The surface covered by the binder was a largely hydrophobic stretch of strands and helices, dotted with charged side chains, on a probable chorismate pyruvate-lyase. All structures and outcomes here were computed, and none was tested by experiment.

Target sequence: MTRAVREAARRWQRAPGSLTQRLFAWGGEVRVQRLVQAVQPLLPGEAADLGVAPGTRCLVREVVLRVGDAPVVWARSVAPASSLQGPWKALAGLGQRPLAALLFVDPRVSRTPLAAHWHGRGSVWHHRADEAWRAAAGQPWPANVVAARSSVFTRGGVPLRVFEAFVPGISGPLMR

Starting design, a 64-residue minibinder: MTFDEQLRELREGELRIRTPAGEIRVRPKGEDLPAKIRPSPNFTPEDLLDILQFLIILFFFASN

Predicted starting complex, target first:
């Protein structure tokens, strides 16, 4: 990761409230649009993050989040398929941020620190972002770099990896 | 409210969560998960990102 790419991503993360401004302009409306829900092969790095063997069957869900009518986030969530057969008796959020803890009330959930990602053209991750954005927005990912964050939530030993890619100019804080 | 209770309320028609950052209302509509955020005066971009992440996770478990 070059210094110039890292600095550009930080500028995108610090862009003054453009996502929040869009939210206010559209009356607080957010929509989660489903793109993928299937057992599929994992992408590079996912198996290691989940702590599973390569080739482990995993449920993959991909969505695009819209603020008003604008798509702003491509998210990919993966979990081992076998772990989804157990009971979902209790899930409490325990993040490193106070709001996340308030949204999830279950002391048995942990989350890894947010990891930052910058995927250039030619990478598998950029190709998948292009596919997702074409499906949701009619065009490929609108930048040469996919700026993203990920973390792994664990509930009773069951991992869920969440990856979020932000359209340029509205990247969230990755440094907290 | 536990996450399992949140999923149940969503499946029954509407989930409503009040937090210091504001109120979140979620109503499923077909295969989409529309949500409405009524932010508090102290709402930050980081609060929005936390809410978006919550919606991603909620959708993951609310979908069959």
């Amino acid at each position: 990761m070059t210094r110039a790419v890292r600095e550009a991503a930080r500028r995108w993360q610090r862009a003054p409230g453009s996502l929040t401004q869009r939210l206010f302009a559209w009356g607080g409306e957010v929509r989660v649009q489903r793109l993928v829900q299937a057992v599929q092969p994992l992408l590079p790095g996912e198996a290691a993050d989940l702590g599973v063997a390569p080739g482990t069957r995993c449920l993959v869900r991909e969505v695009v989040l819209r603020v008003g009518d604008a798509p702003v986030v491509w998210a990919r969530s993966v979990a081992p398929a076998s772990s989804l057969q157990g009971p979902w008796k209790a899930l409490a959020g325990l993040g490193q941020r106070p709001l996340a803890a308030l949204l999830f009330v279950d002391p048995r959930v942990s989350r890894t620190p947010l990891a930052a990602h910058w995927h250039g053209r030619g990478s598998v991750w950029h190709h998948r972002a292009d596919e997702a954005w074409r499906a949701a927005a009619g065009q490929p990912w609108p930048a040469n770099v996919v700026a993203a964050r990920s973390s792994v939530f664990t509930r009773g030993g069951v991992p869920l990896r969440v990856f979020e890619a932000f359209v340029p100019g509205i990247s969230g804080p990755l440094m907290r | 409210m536990t996450f399992d209770e949140q999923l149940r309320e969503l499946r029954e028609g509407e989930l409503r969560i009040r937090t210091p950052a504001g109120e979140i209302r979620v109503r499923p509509k077909g295969e989409d998960l529309p949500a409405k955020i009524r932010p508090s005066p102290n709402f930050t971009p980081e609060d929005l990102l936390d809410i978006l992440q919550f919606l991603i996770i909620l959708f993951f478990f609310a979908s069959n």

The binder laid its second helix across this surface and paired its third strand with the target's backbone from Gly28 to Val32. Each mutant was compared with the template, the best design up to that point. Residues below belong to the binder unless assigned to the target.

## Mutant 1: positions 3 and 60

With methionine in place of Phe3 and tyrosine in place of Phe60, the predicted verdict was neutral for binding. Tyr60 kept most of the old ring's neighbors and added a hydrogen bond to the backbone of target Leu59. Met3 lost hold of target Leu91, however, and the binder shifted. Gains and losses may have cancelled, and the template stayed.

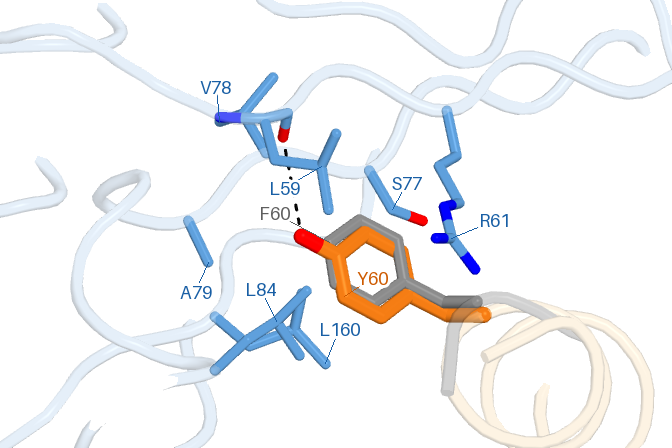
Tyrosine in place of Phe60 near target Leu59, Arg61 and Leu160, with the old side chain gray, the new one orange and target residues blue. The close-ups each come from a single predicted structure, whose polar contacts are dashed; the text counts only contacts that most of the models share.

## Mutant 2: positions 35, 46 and 51

For the mutant with methionine in place of Ala35, asparagine in place of Glu46 and tyrosine in place of Ile51, predicted binding strength shrank sharply. Ala35 had paired with the backbone of target Val30, Glu46 had formed a salt bridge with target Arg176, and Ile51 had touched target Leu99. No reliable placement emerged to show which change mattered.

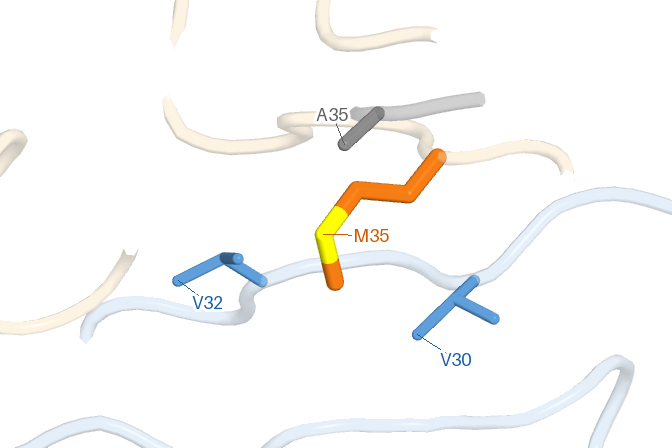
Methionine in place of Ala35, beside target Val30 and Val32.

## Mutant 3: position 53

Threonine in place of Gln53 was predicted to be favorable. Glutamine had hydrogen-bonded to target Arg111 and Glu164. Threonine kept the Glu164 bond, exchanged Arg111 for target Arg149 and stayed against target Phe153. A short hydroxyl side chain apparently suited this polar spot among hydrophobic residues, and the mutant became the template.

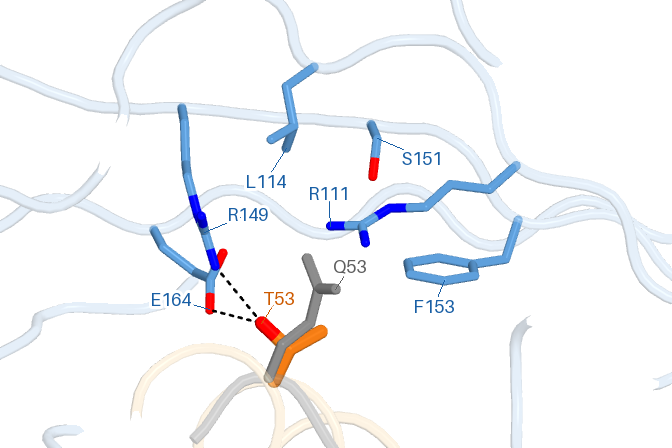
Threonine in place of Gln53, with target Arg111, Arg149, Phe153 and Glu164.

## Mutant 4: positions 2 and 59

Aspartate in place of Thr2 and tyrosine in place of Phe59 made modelled binding weaker. Position 2 had no lasting contact in either form. Tyr59 stayed against target Val32, Arg34 and Val63 and added a hydrogen bond to that arginine, but Leu33 lost its backbone bond to target Val32. The new bond may have come at the expense of strand pairing.

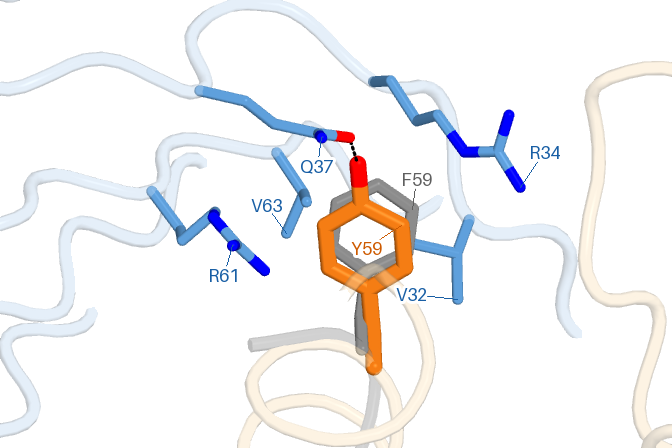
Tyrosine in place of Phe59, among target Val32, Arg34 and Val63.

## Mutant 5: positions 45 and 50

The mutant with tyrosine in place of Pro45 and leucine in place of Asp50 showed far poorer predicted binding. Pro45 had rested against target Gly17, while Asp50 had only grazed target Ala100 and Phe104. The complex could not be modelled with confidence, and such light contacts left the size of the loss unexplained.

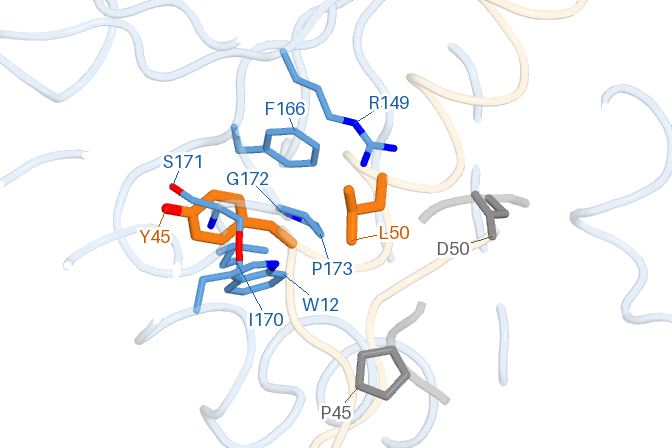
Tyrosine in place of Pro45 and leucine in place of Asp50, laid onto the earlier design's pose near target Trp12, Arg149 and Phe166.

## Mutant 6: positions 18, 39 and 61

Phenylalanine in place of Arg18, valine in place of Pro39 and methionine in place of Phe61 strongly disfavored binding in the prediction. Arg18 had no regular partner, but Pro39 had met target Phe24, and Phe61 had lain against target Leu84, Trp88 and Leu160. Removing rings from these hydrophobic contacts may have been costly, though the mutant's position was too uncertain to tell.

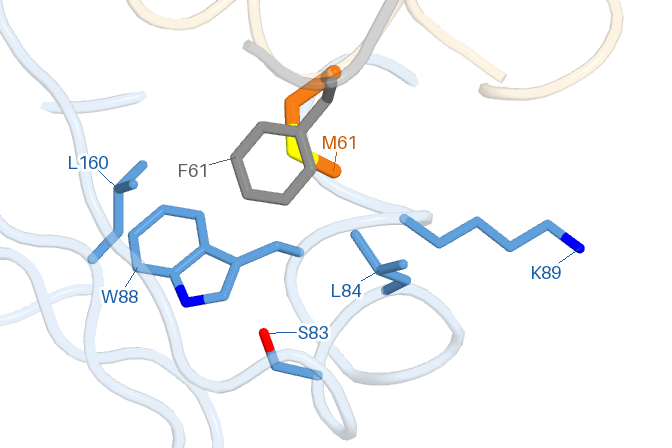
Methionine in place of Phe61, near target Leu84, Trp88 and Leu160.

## Mutant 7: positions 29, 59 and 61

For glutamate in place of Lys29, serine in place of Phe59 and tyrosine in place of Phe61, the computed verdict was stabilizing for binding. Glu29 formed a salt bridge with target Arg31, where lysine had made no lasting contact. Ser59 traded hydrophobic packing for hydrogen bonding to target Arg61, and Tyr61 kept a ring against target Trp88 and Leu160. Better pairing with the arginines plausibly helped, though no mutation could be credited alone. All three entered the template.

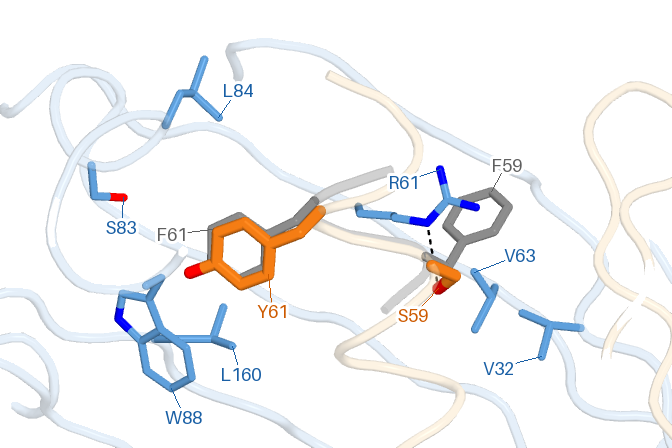
Serine in place of Phe59 and tyrosine in place of Phe61, with target Arg61, Trp88 and Leu160.

## Mutant 8: position 56

With threonine in place of Ile56, the expected strength of binding fell. Isoleucine had fitted against target Leu65, Ala75, Val162 and Glu164, which threonine only brushed. Both side chains branch at the beta carbon, but threonine is smaller and polar, so it probably left this mostly nonpolar hollow underfilled.

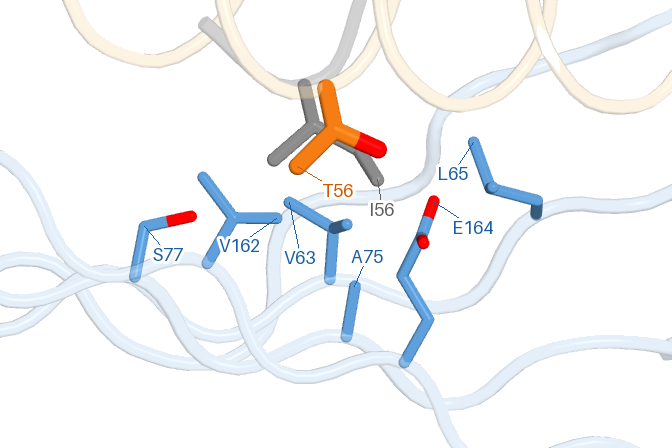
Threonine in place of Ile56, among target Leu65, Ala75, Val162 and Glu164.

## Mutant 9: positions 17 and 19

Leucine in place of Ile17 with serine in place of Thr19 was computed to be unfavorable. Position 17 moved from target Leu94 and Gly95 to target Leu103, while position 19 remained only lightly engaged. Both mutations removed beta branching, which tends to favor strands, so the first strand may have suffered. The contacts themselves gave no clear cause.

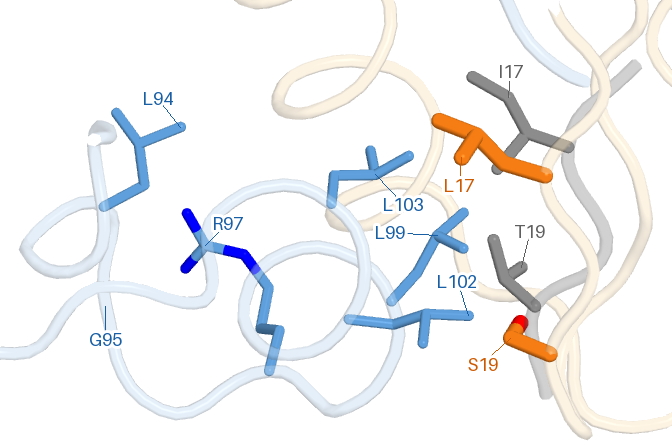
Leucine in place of Ile17 and serine in place of Thr19, near target Leu94, Gly95, Leu99 and Leu103.

## Mutant 10: positions 29, 33 and 60

Asparagine in place of Glu29, lysine in place of Leu33 and tyrosine in place of Phe60 made predicted binding much weaker. The binder shifted, both Glu29's and Asp32's salt bridges to target Arg31 vanished, and Lys33 lacked leucine's packing and backbone bond with target Val32. Tyr60 hydrogen-bonded to the backbone of target Leu59 and Ala79. Since tyrosine had been tolerated in mutant 1, the other mutations were likelier causes.

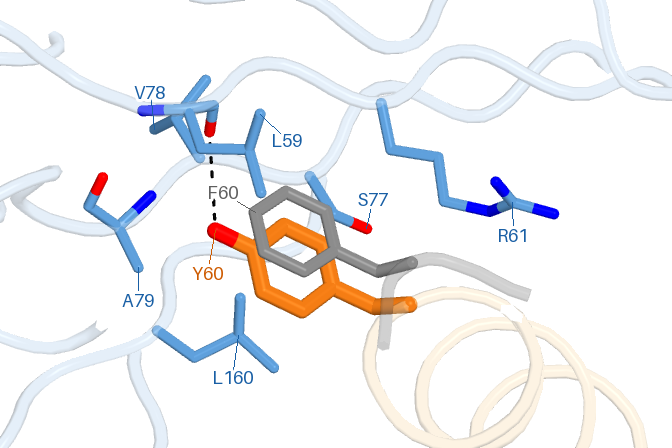
Tyrosine in place of Phe60, with target Leu59, Arg61, Ser77 and Ala79.

## Mutant 11: position 41

The mutant with valine in place of Pro41 showed poorer binding in the model. Neither residue made a lasting contact with the target, so the interface offered no direct explanation. Proline restricts the backbone and may have held this loop in a useful shape.

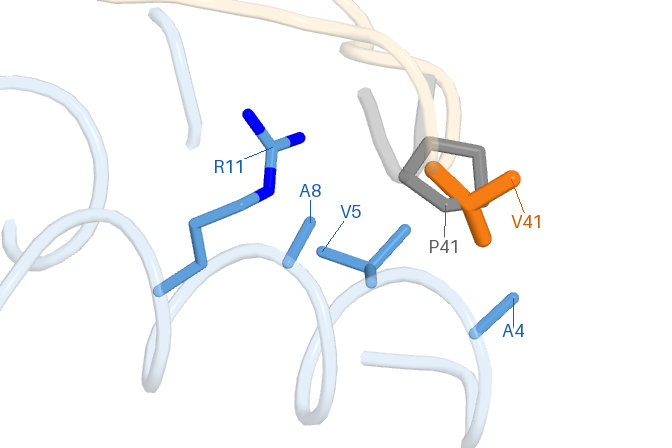
Valine in place of Pro41, with target Ala4, Val5, Ala8 and Arg11.

## Mutant 12: positions 33, 48 and 49

Glycine in place of Leu33, phenylalanine in place of Leu48 and isoleucine in place of Leu49 were predicted to disfavor binding heavily. Phe48 reached target Val67, and Ile49 kept target Phe166 but lost target Arg149. Gly33 scarcely met target Val32, and the binder shifted. As in mutant 10, replacing Leu33 coincided with loss of its backbone bond, suggesting that it anchored the strand.

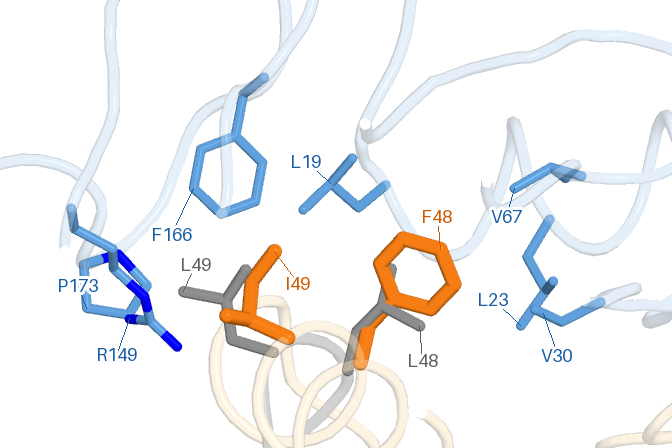
Phenylalanine in place of Leu48 and isoleucine in place of Leu49, with target Leu19, Leu23, Val67 and Phe166.

## Mutant 13: positions 21, 36 and 53

With tryptophan in place of Ala21, asparagine in place of Lys36 and tyrosine in place of Thr53, the modelled verdict was strongly destabilizing for binding. Trp21 lost alanine's contact with target Leu99, and position 36 stayed marginal. Tyr53 gave up the hydrogen bonds to target Arg149 and Glu164 and lay against target Phe104, Arg111 and Val162. The binder moved, perhaps because the larger rings did not fit.

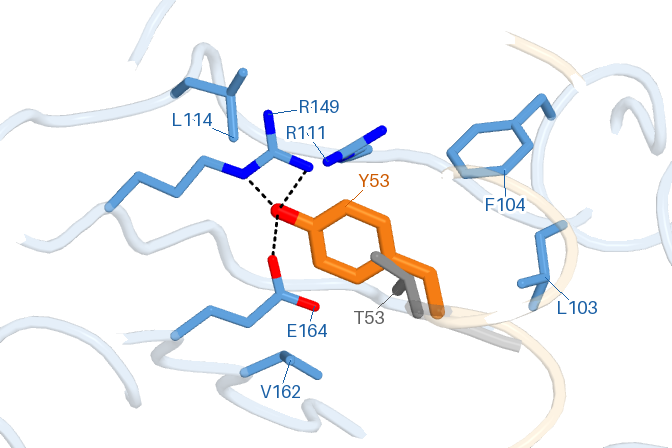
Tyrosine in place of Thr53, among target Phe104, Arg111, Arg149 and Glu164.

## Mutant 14: positions 34 and 48

For arginine in place of Pro34 and phenylalanine in place of Leu48, predicted binding strength grew. Arg34 kept proline's contact with target Arg31, despite their like charges, and added a salt bridge to target Glu29. Phe48 retained target Leu19 and Leu23 and extended to target Val30 and Val67. Either the charge pair or the fuller packing could have helped, and both mutations joined the template. Phe48 was thus unlikely to have caused mutant 12's decline alone.

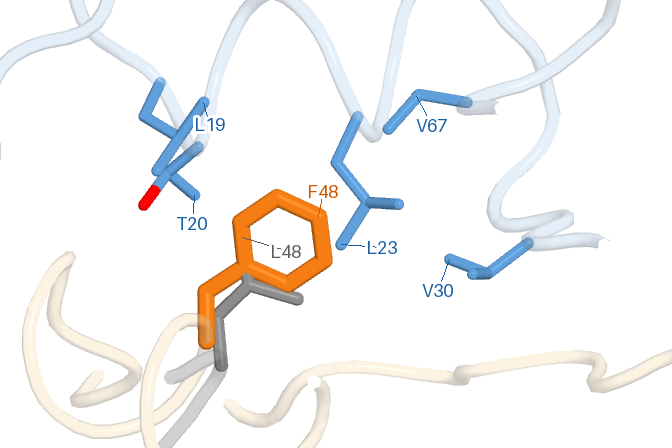
Phenylalanine in place of Leu48, among target Leu19, Leu23, Val30 and Val67.

## Mutant 15: position 47

Phenylalanine in place of Asp47 had essentially no computed effect. The ring met target Leu102 instead of target Leu99, with which Thr19 and Ala21 also lost contact. The added hydrophobic surface seemed only to exchange contacts, and the template was kept.

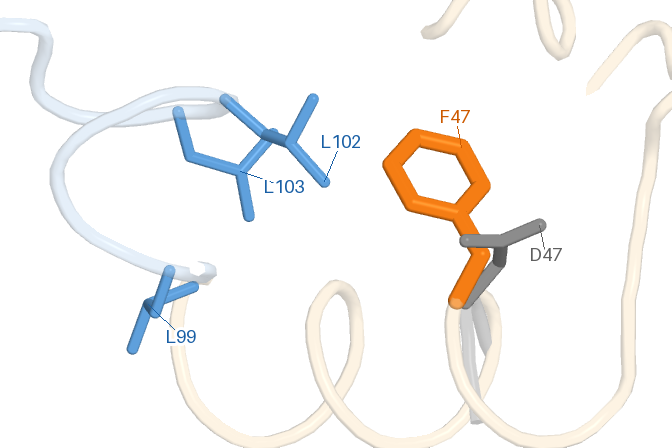
Phenylalanine in place of Asp47, near target Leu99, Leu102 and Leu103.

## Mutant 16: positions 12 and 36

Alanine in place of Glu12 and isoleucine in place of Lys36 made predicted binding little different. Position 12 remained disengaged, while position 36 exchanged a hydrogen bond to the backbone of target Gly27 for contact with target Glu29. That bond seemed dispensable, but the mutations were not adopted.

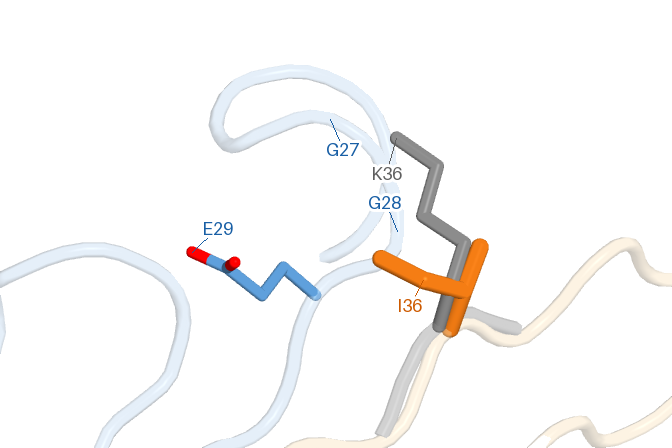
Isoleucine in place of Lys36, beside target Gly27, Gly28 and Glu29.

## Mutant 17: position 51

The mutant with tyrosine in place of Ile51 showed about the same predicted binding, and the template stood. Tyrosine lost isoleucine's contact with target Leu99 and found no steady replacement, so that contact probably contributed little. This cast suspicion on mutant 2's other mutations, although the template had changed since.

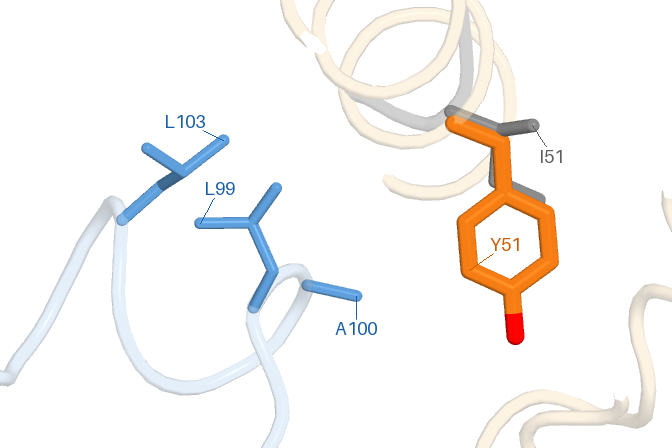
Tyrosine in place of Ile51, near target Leu99, Ala100 and Leu103.

## The resulting design

The best design was mutant 14, carrying Glu29, Arg34, Phe48, Thr53, Ser59 and Tyr61. Its interface was modelled with confidence, and its predicted binding was far better than the starting design's.

Final sequence: MTFDEQLRELREGELRIRTPAGEIRVRPEGEDLRAKIRPSPNFTPEDFLDILTFLIILSFYASN

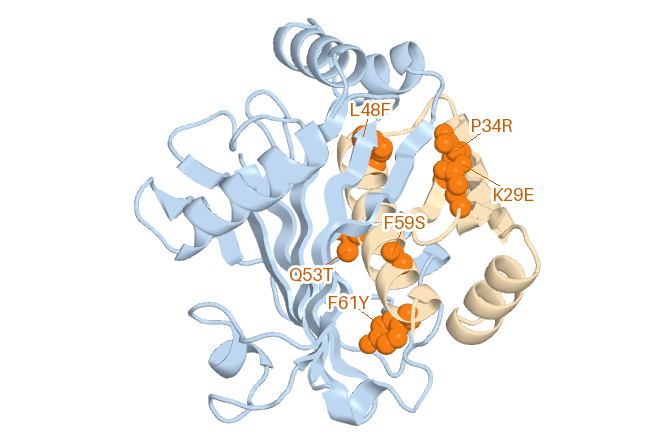
The whole final complex, with the target pale blue, the binder pale orange and side chains differing from the start shown as orange spheres.

## What the predictions favored

The predictions favored a hydrophobic helix beside a paired strand. On the helix, Phe48 and Leu52 covered the patch around target Val30, Ile56 filled the hollow by target Leu65, and Ile57, Phe60 and Tyr61 gathered around target Leu160. Position 53 did best with a small hydrogen-bonding side chain facing target Arg149 and Glu164. Along the strand, Leu33, Ala35 and Ile37 held the backbone of target Val32, Val30 and Gly28.

Polar partners suited the charged residues nearby: Ser59 for target Arg61 and Arg34 for target Glu29, though each was favored only alongside other mutations. Glu29's salt bridge to target Arg31 did not persist in the final model. Positions 36, 47 and 51 tolerated substitution without gain.

The clearest changes to avoid were a smaller, polar residue at position 56 and valine in place of Pro41. Evidence from combined mutations also argued against replacing Leu33 or putting a bulky ring at position 53.